Student: The target is the flagellar FliJ protein from the Bacteroidota/Chlorobiota group, possibly just one domain of it: MAKSFKFRLEPVLKLRAHKVEESKRELRNAANKRRRKEEEIEEKETYLTGILKSQTGLTKASNLQAGHFHKTYIRDEIKKLGKEKLKLIDIETEKRDILNVVMKDEKILIKLKEKQLKAYEYEAEREDVIRLDEIARNLSGTVDVLKV

The starting design is this minibinder: SRAAKIARLRDLARELRSLARQLKDTLEDDGENDPEDNAKEAEYIRLHMAMVIAEMRQTAASL

Co-folded model of the target and the binder:
């Protein structure tokens, strides 16, 4: 009985499933870009921390000025990367919201299909009971005629 | 055959009545589900009913 069931909206469900998979890929891509930017920032921060710790007792006055410019440059780079990261976070949030919407829509159709399948199975089982009951009555009537 | 088409029309009418009951249940669902989700489900049920009605019309025209 279940294998003869046909969901009339199956083409729509397939289109929604494809849209969900597309949205998942877009979210993964946005998350990967954000993660790579975080790694880039972390590398720059680690490098800066290392430079700050190595400045003990070995530095001439001219080296202090050069070291200051280099640290300022690295700090400015970290600020620029931080702004880029905020933009990537916004994009990732947008993709997540889209995925949630399309997944919800797909779930509505999946639940509707399940309701239709259960209704189909109930009607098929009821028809079988009616058919068997008719057969039993016909067999009873045939036997009674023969006994005479 | 004509008898098979009449039987099909009966099956389609039963399907349509089942869909109408489901639509009523969805629209009268007070507060148990998100109203936006219920509206979307009702839209899909109406689409499903339109497909059943279209098949009924075609089957009847072929008698």
């Amino acid at each position: 009985m279940a294998k003869s069931f046909k969901f009339r909206l199956e083409p729509v469900l397939k289109l929604r499933a494809h849209k969900v998979e597309e949205s998942k890929r877009e979210l993964r891509n946005a998350a990967n870009k954000r993660r790579r930017k975080e790694e880039e920032i972390e590398e720059k921060e680690t490098y800066l921390t290392g430079i700050l710790k190595s400045q003990t007792g070995l530095t001439k006055a001219s080296n202090l000025q050069a070291g200051h410019f280099h640290k300022t440059y690295i700090r400015d780079e970290i600020k620029k990367l931080g702004k880029e990261k905020l933009k990537l976070i916004d994009i990732e949030t947008e993709k997540r919201d889209i995925l949630n919407v399309v997944m919800k829509d797909e779930k509505i159709l999946i639940k509707l299909k399940e309701k239709q399948l259960k209704a189909y199975e109930y009607e098929a089982e009821r028809e079988d009971v009616i058919r068997l009951d008719e057969i039993a009555r016909n067999l009873s009537g045939t036997v009674d005629v023969l006994k005479v | 055959s004509r008898a098979a088409k009449i039987a099909r029309l009966r099956d389609l009418a039963r399907e349509l009545r089942s869909l109408a009951r489901q639509l009523k249940d969805t629209l009268e669902d007070d507060g148990e589900n998100d109203p936006e989700d219920n509206a979307k489900e009702a839209e899909y049920i109406r689409l499903h009913m339109a497909m059943v009605i279209a098949e009924m019309r075609q089957t009847a025209a072929s008698l």

Tutor: Every gain, loss or tie we discuss is a computed estimate, as is every structure, and none is a measurement.

Student: The first candidate combines L19F and Q22M in the binder's first helix. How does it fare?

Tutor: L19 only grazes the target's Q116, and Q22 lightly brushes the target's L112 and Q116. The pair is disfavored by the calculation, so the starting design remains the current lead. No reliable binding pose emerges. Larger, greasier side chains may fit poorly beside the polar Q116, but neither swap can be blamed individually.

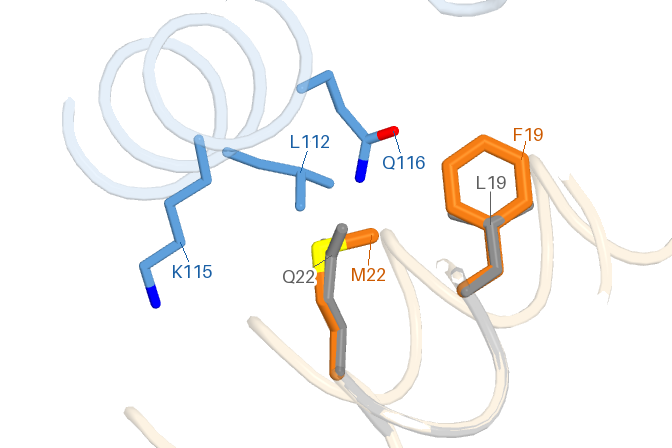
L19F and Q22M overlaid on the earlier pose near target L112, K115 and Q116, with old side chains gray, new ones orange and target residues blue. Each close-up shows one of several predicted models, with close polar atoms joined by dashes; some don't hold up in repeat predictions, and the text doesn't count them.

Student: What about E55L, in the second helix?

Tutor: The binder's E55 forms a salt bridge with R8, which lies in a loop of the target. The predicted effect is negative, and the binder can no longer be placed with confidence. Leucine has no charge to pair with arginine, which suggests that the bridge helps hold this end of the interface.

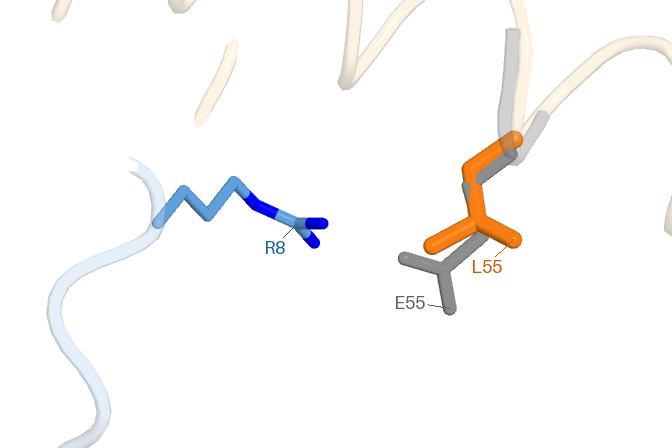
E55L beside target R8, overlaid on the earlier pose.

Student: And L47R, on the same helix?

Tutor: L47 rests against the target's L9. This candidate is inferior by the score, with no dependable pose. Two leucines make a natural hydrophobic contact, and arginine probably spoils it by bringing a charge that is costly to bury.

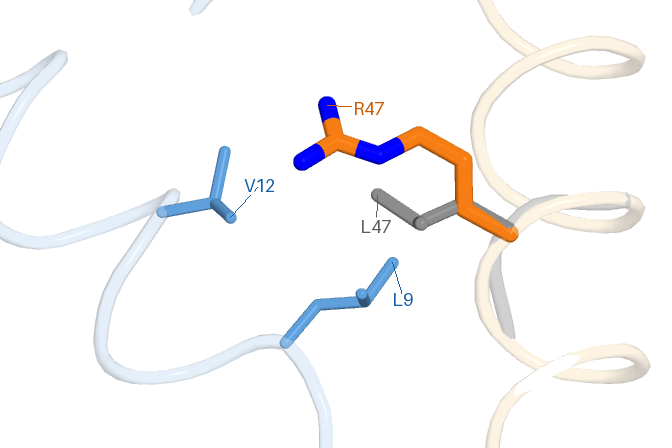
L47R near target L9 and V12, overlaid on the earlier pose.

Student: What does V52A do?

Tutor: The binder's V52, also in the second helix, packs against the target's R8. The swap is predicted to be strongly deleterious, and the binding arrangement becomes uncertain. Arginine has a hydrocarbon stem as well as a charged tip, and alanine may be too small to support that stem as valine does.

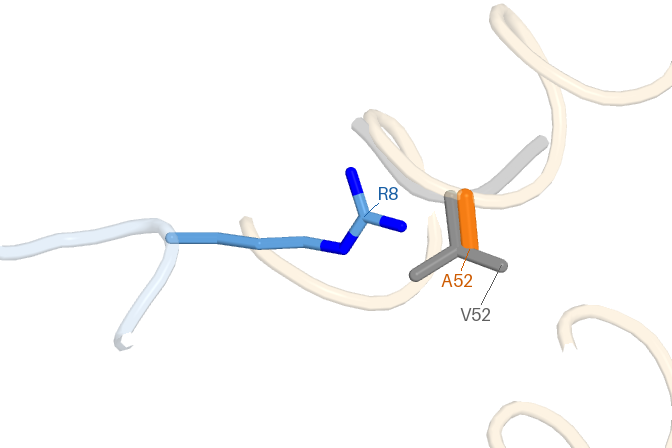
V52A next to target R8, overlaid on the earlier pose.

Student: How about D37Y, near the start of the second helix?

Tutor: D37 makes a salt bridge with the target's K104 and leans on its I108. The change is predicted to be neutral and is not kept. Tyrosine still touches I108, but the bridge disappears, as does the one from the binder's D34 to K104. Those charge pairs may be worth little, or the ring's packing may make up for them.

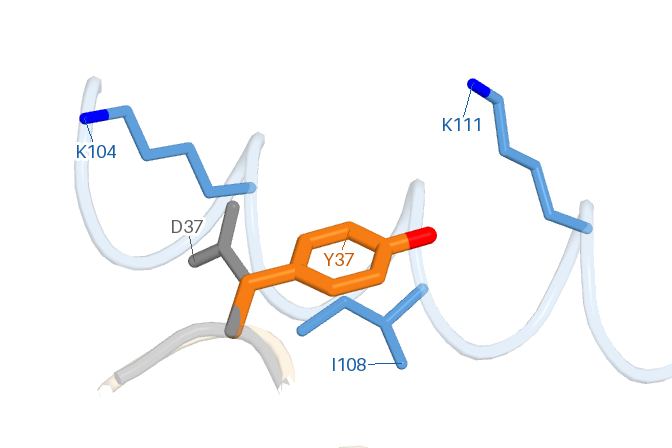
D37Y with target K104, I108 and K111.

Student: Suppose D34S, in the loop between the helices, comes together with E41M in the second helix?

Tutor: D34 pairs with the target's K104, while E41 lies against the target's I108 and pairs with its K115. This candidate is favored by the calculation and becomes the current lead. S34 has no lasting contact with the target, and M41 packs on I108 and K111. Both old salt bridges go, along with one from the binder's R14 to the target's E127. Methionine plausibly suits the nonpolar surface of an isoleucine and a lysine stem, although the credit cannot be divided between the swaps.

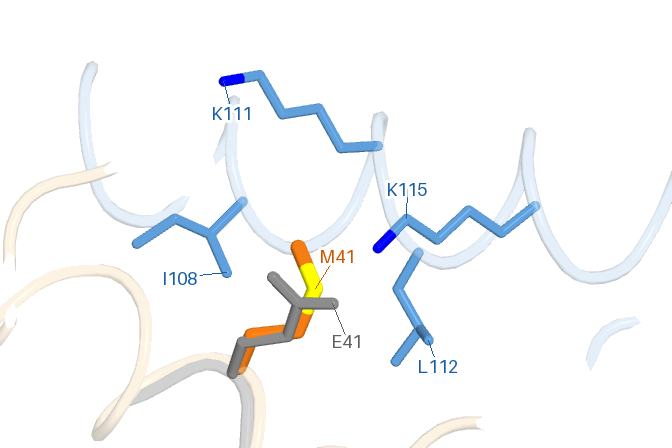
E41M among target I108, K111, L112 and K115.

Student: Building on that, what happens with E15Q and D37F?

Tutor: E15, in the binder's first helix, both packs against the target's R8 and forms a salt bridge with it. D37 still meets the target's K104 and I108. The predicted effect is strongly negative, and no trustworthy pose results. Each swap removes an acid facing a positive residue. Since position 37 tolerated tyrosine earlier, I suspect E15Q more, but this pair cannot settle it.

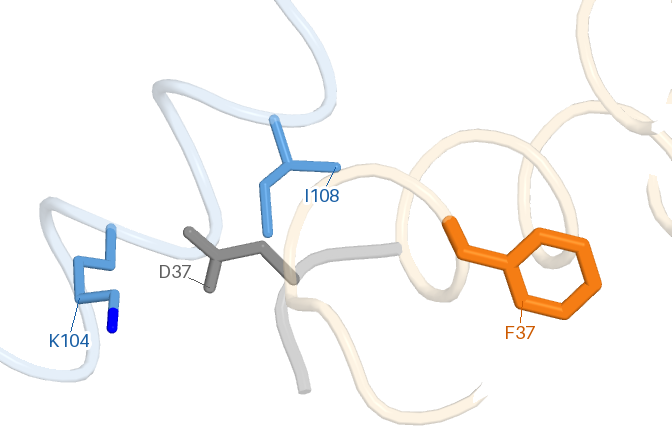
D37F near target K104 and I108, overlaid on the earlier pose.

Student: What if the only swap is E15M?

Tutor: That changes the same glutamate, with its packing and charge pairing at the target's R8. The candidate is inferior to the current lead by the score, and its placement is uncertain. Methionine could offer a similar length for packing, so the missing negative charge is the likely problem.

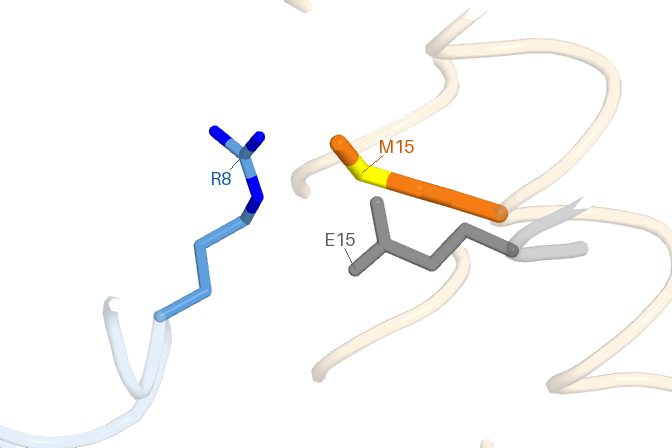
Close-up of E15M and target R8.

Student: And E15A?

Tutor: Again the starting point is E15 lying against the target's R8 and bridging to it. The calculation disfavors this swap heavily, and gives no credible pose. Alanine gives up reach as well as charge, which may be why it fares worse than methionine. Every replacement here is consistent with a need for the acid.

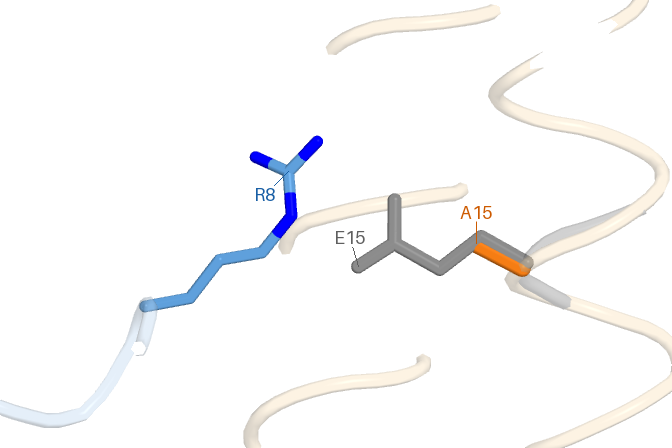
E15A beside target R8, overlaid on the earlier pose.

Student: What about Y44L, in the middle of the second helix?

Tutor: Y44 packs against the target's L9, D105, I108 and L109, and hydrogen bonds to its R16 and D105. The candidate comes out about level by the score, so tyrosine stays. Leucine retains only the L9 and L109 contacts, while the binder's M41 gains a contact with the target's L112. Hydrophobic filling may matter more here than the hydrogen bonds, or the added M41 contact may compensate.

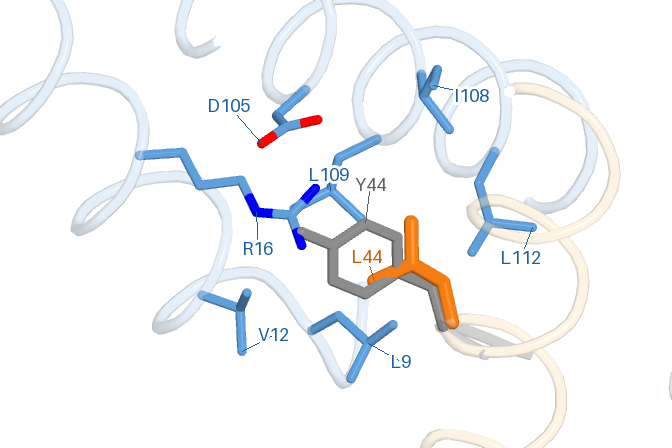
Y44L with target L9, V12, R16, D105, I108, L109 and L112.

Student: How does K40R, a helical turn earlier, compare?

Tutor: The binder's K40 lies against the target's I108. The swap is predicted to be beneficial, and it joins D34S and E41M in the current lead. Arginine keeps the I108 contact and adds a salt bridge to the target's D105. It also comes near the target's positive R16, but the pairing of its broad, charged tip with D105 apparently outweighs that repulsion.

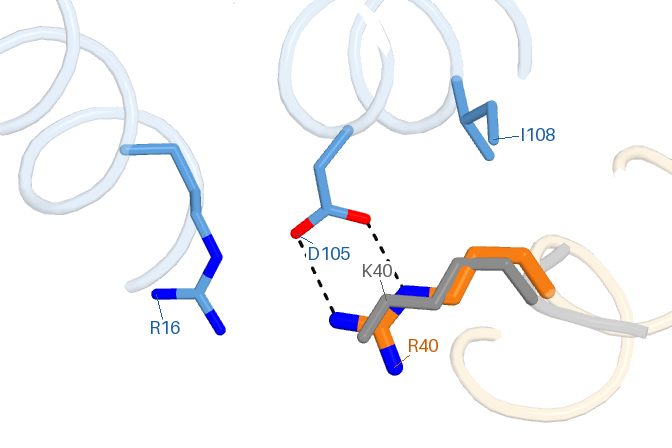
K40R with target R16, D105 and I108.

Student: What comes of H48Q, further along that helix?

Tutor: In the current lead, H48 packs on the target's R8 and L9 and hydrogen bonds to its Q116. The predicted effect is positive, so Q48 is carried forward. Glutamine preserves the L9 contact and the Q116 bond but no longer touches R8, and the binder's M41 loses a contact with the target's K115. The contacts alone don't explain the gain. Perhaps a flexible amide fits more comfortably than a rigid ring.

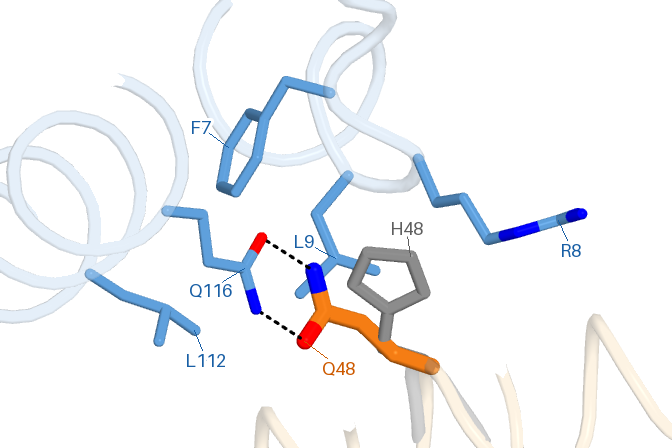
H48Q among target F7, R8, L9, L112 and Q116.

Student: And E36Y with E55M, toward opposite ends of the second helix?

Tutor: Both glutamates form salt bridges, E36 with the target's K104 and E55 with its R8. The combination is far inferior by the score. Neither new residue keeps a steady hold on the target. The binder's D37 also loses its bridge to K104, and the binder's own R8 no longer sits near the target's R8. Removing charge pairs at both ends may loosen the helix's grip. The loss at E55 would fit the earlier E55L result, though the swaps are not separated here.

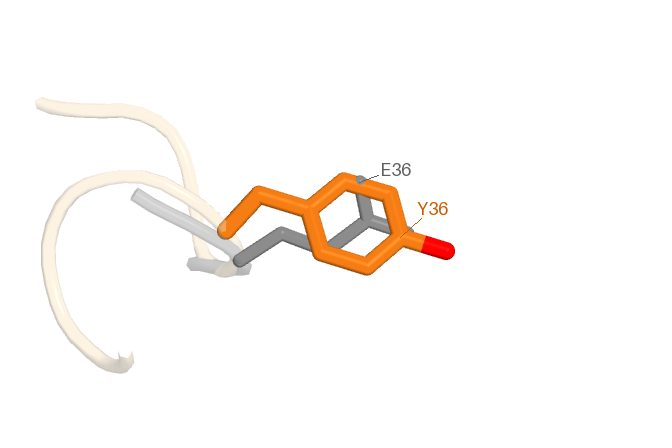
E36Y, with the old binder overlaid on the new pose and no target residue close enough to draw.

Student: What does M41W do?

Tutor: The binder's M41 now nestles against the target's I108, K111 and L112. The calculation disfavors the swap. Tryptophan touches the same residues, so the identity of its neighbors offers no explanation. A bulky, rigid ring may simply follow this surface less well than a flexible methionine.

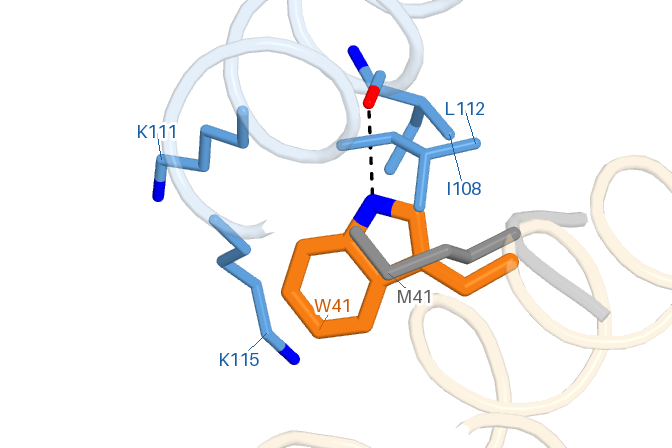
M41W against target I108, K111, L112 and K115.

Student: How about E36L by itself?

Tutor: The binder's E36 has that salt bridge to the target's K104. The predicted effect is neutral, and the current lead is unchanged. Leucine makes no persistent contact with the target, so this bridge seems dispensable. That points toward E55M in the earlier pair, although tyrosine at 36 could behave differently from leucine.

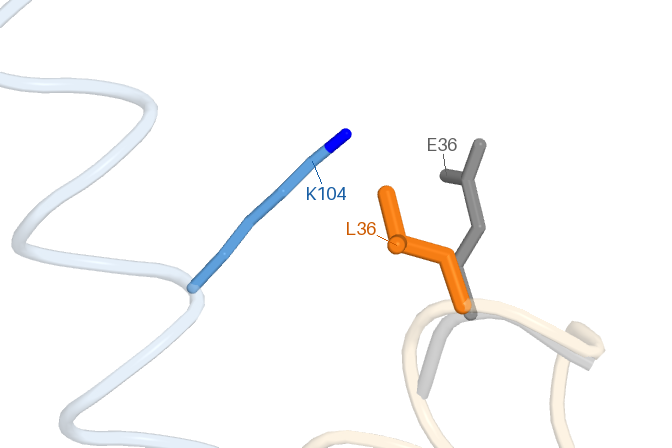
Close-up of E36L and target K104.

Student: And N33G, in the binder's loop?

Tutor: N33 hydrogen bonds to the target's K111. The calculation finds little to choose between the two, and asparagine is retained. Glycine has no stable contact with the target. A hydrogen bond from a loop to a mobile lysine probably contributes little, since water can serve either partner.

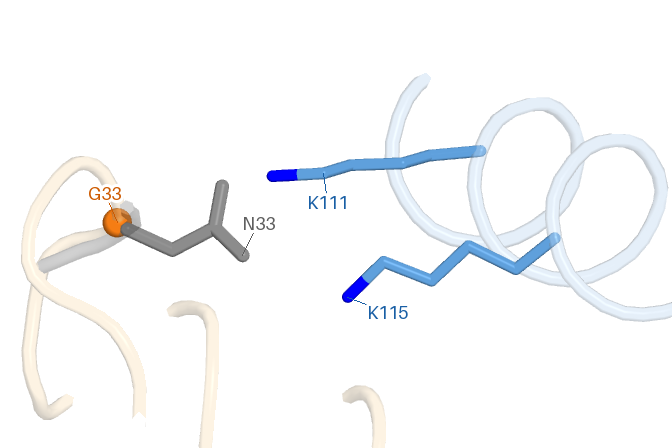
N33G near target K111 and K115.

Student: What happens with M51K and E55L together?

Tutor: Both residues meet the target's R8 from the binder's second helix, M51 by packing and E55 by a salt bridge. The pair is predicted to be highly deleterious, and no convincing pose is found. It removes a negative partner and puts a positive charge near the arginine, which probably repels it. E55L alone was already disfavored in an earlier design, so the lysine's share is uncertain.

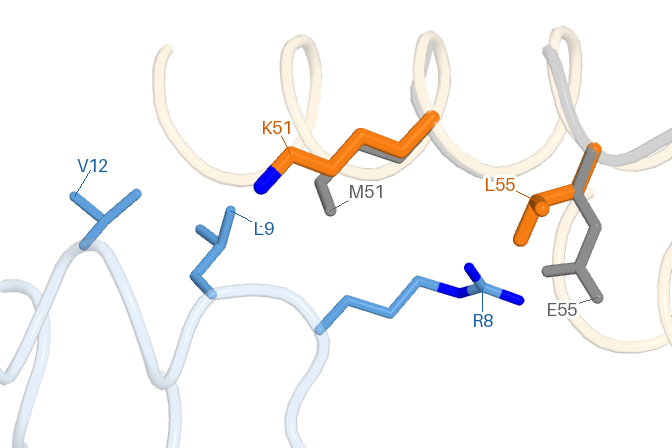
M51K and E55L near target R8, L9 and V12, overlaid on the earlier pose.

Student: Which design is the best overall?

Tutor: The one carrying D34S, K40R, E41M and H48Q. It is far superior to the starting design by the score, and its interface is predicted with confidence. Its sequence is: SRAAKIARLRDLARELRSLARQLKDTLEDDGENSPEDNARMAEYIRLQMAMVIAEMRQTAASL

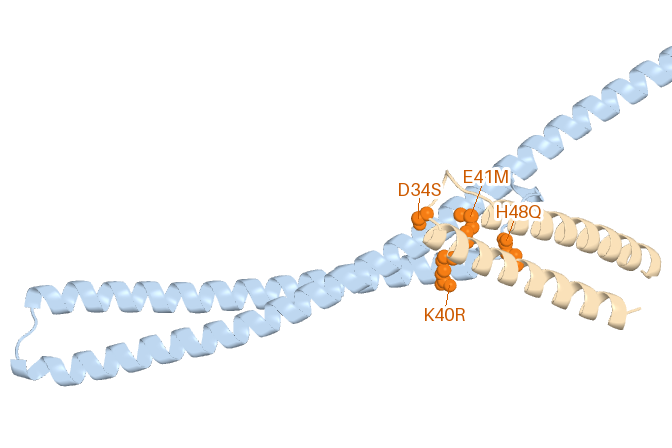
The whole final complex, with the target pale blue, the binder pale orange and the side chains that differ from the start as orange spheres.

Student: So what does this target want from a binder?

Tutor: The predictions favor surrounding the target's R8 with acids at binder positions 15 and 55 and nonpolar packing from M51 and V52. They also favor leucine at 47 against the target's L9, and glutamine at 48 touching L9 and bonding to Q116.

Along the target's helical surface, they favor a flexible hydrophobic residue at binder position 41, against I108, K111 and L112, and arginine at 40 to reach D105. Position 44 accepts tyrosine or leucine against L9 and L109. The binder's polar contacts from 33, 36 and 37 look individually negotiable.

The calculations argue against removing the acids around the target's R8, shrinking the binder's V52, or putting arginine at 47 or tryptophan at 41. With less certainty, because these swaps came in pairs, they also discourage lysine at 51 and larger hydrophobic residues at 19 and 22.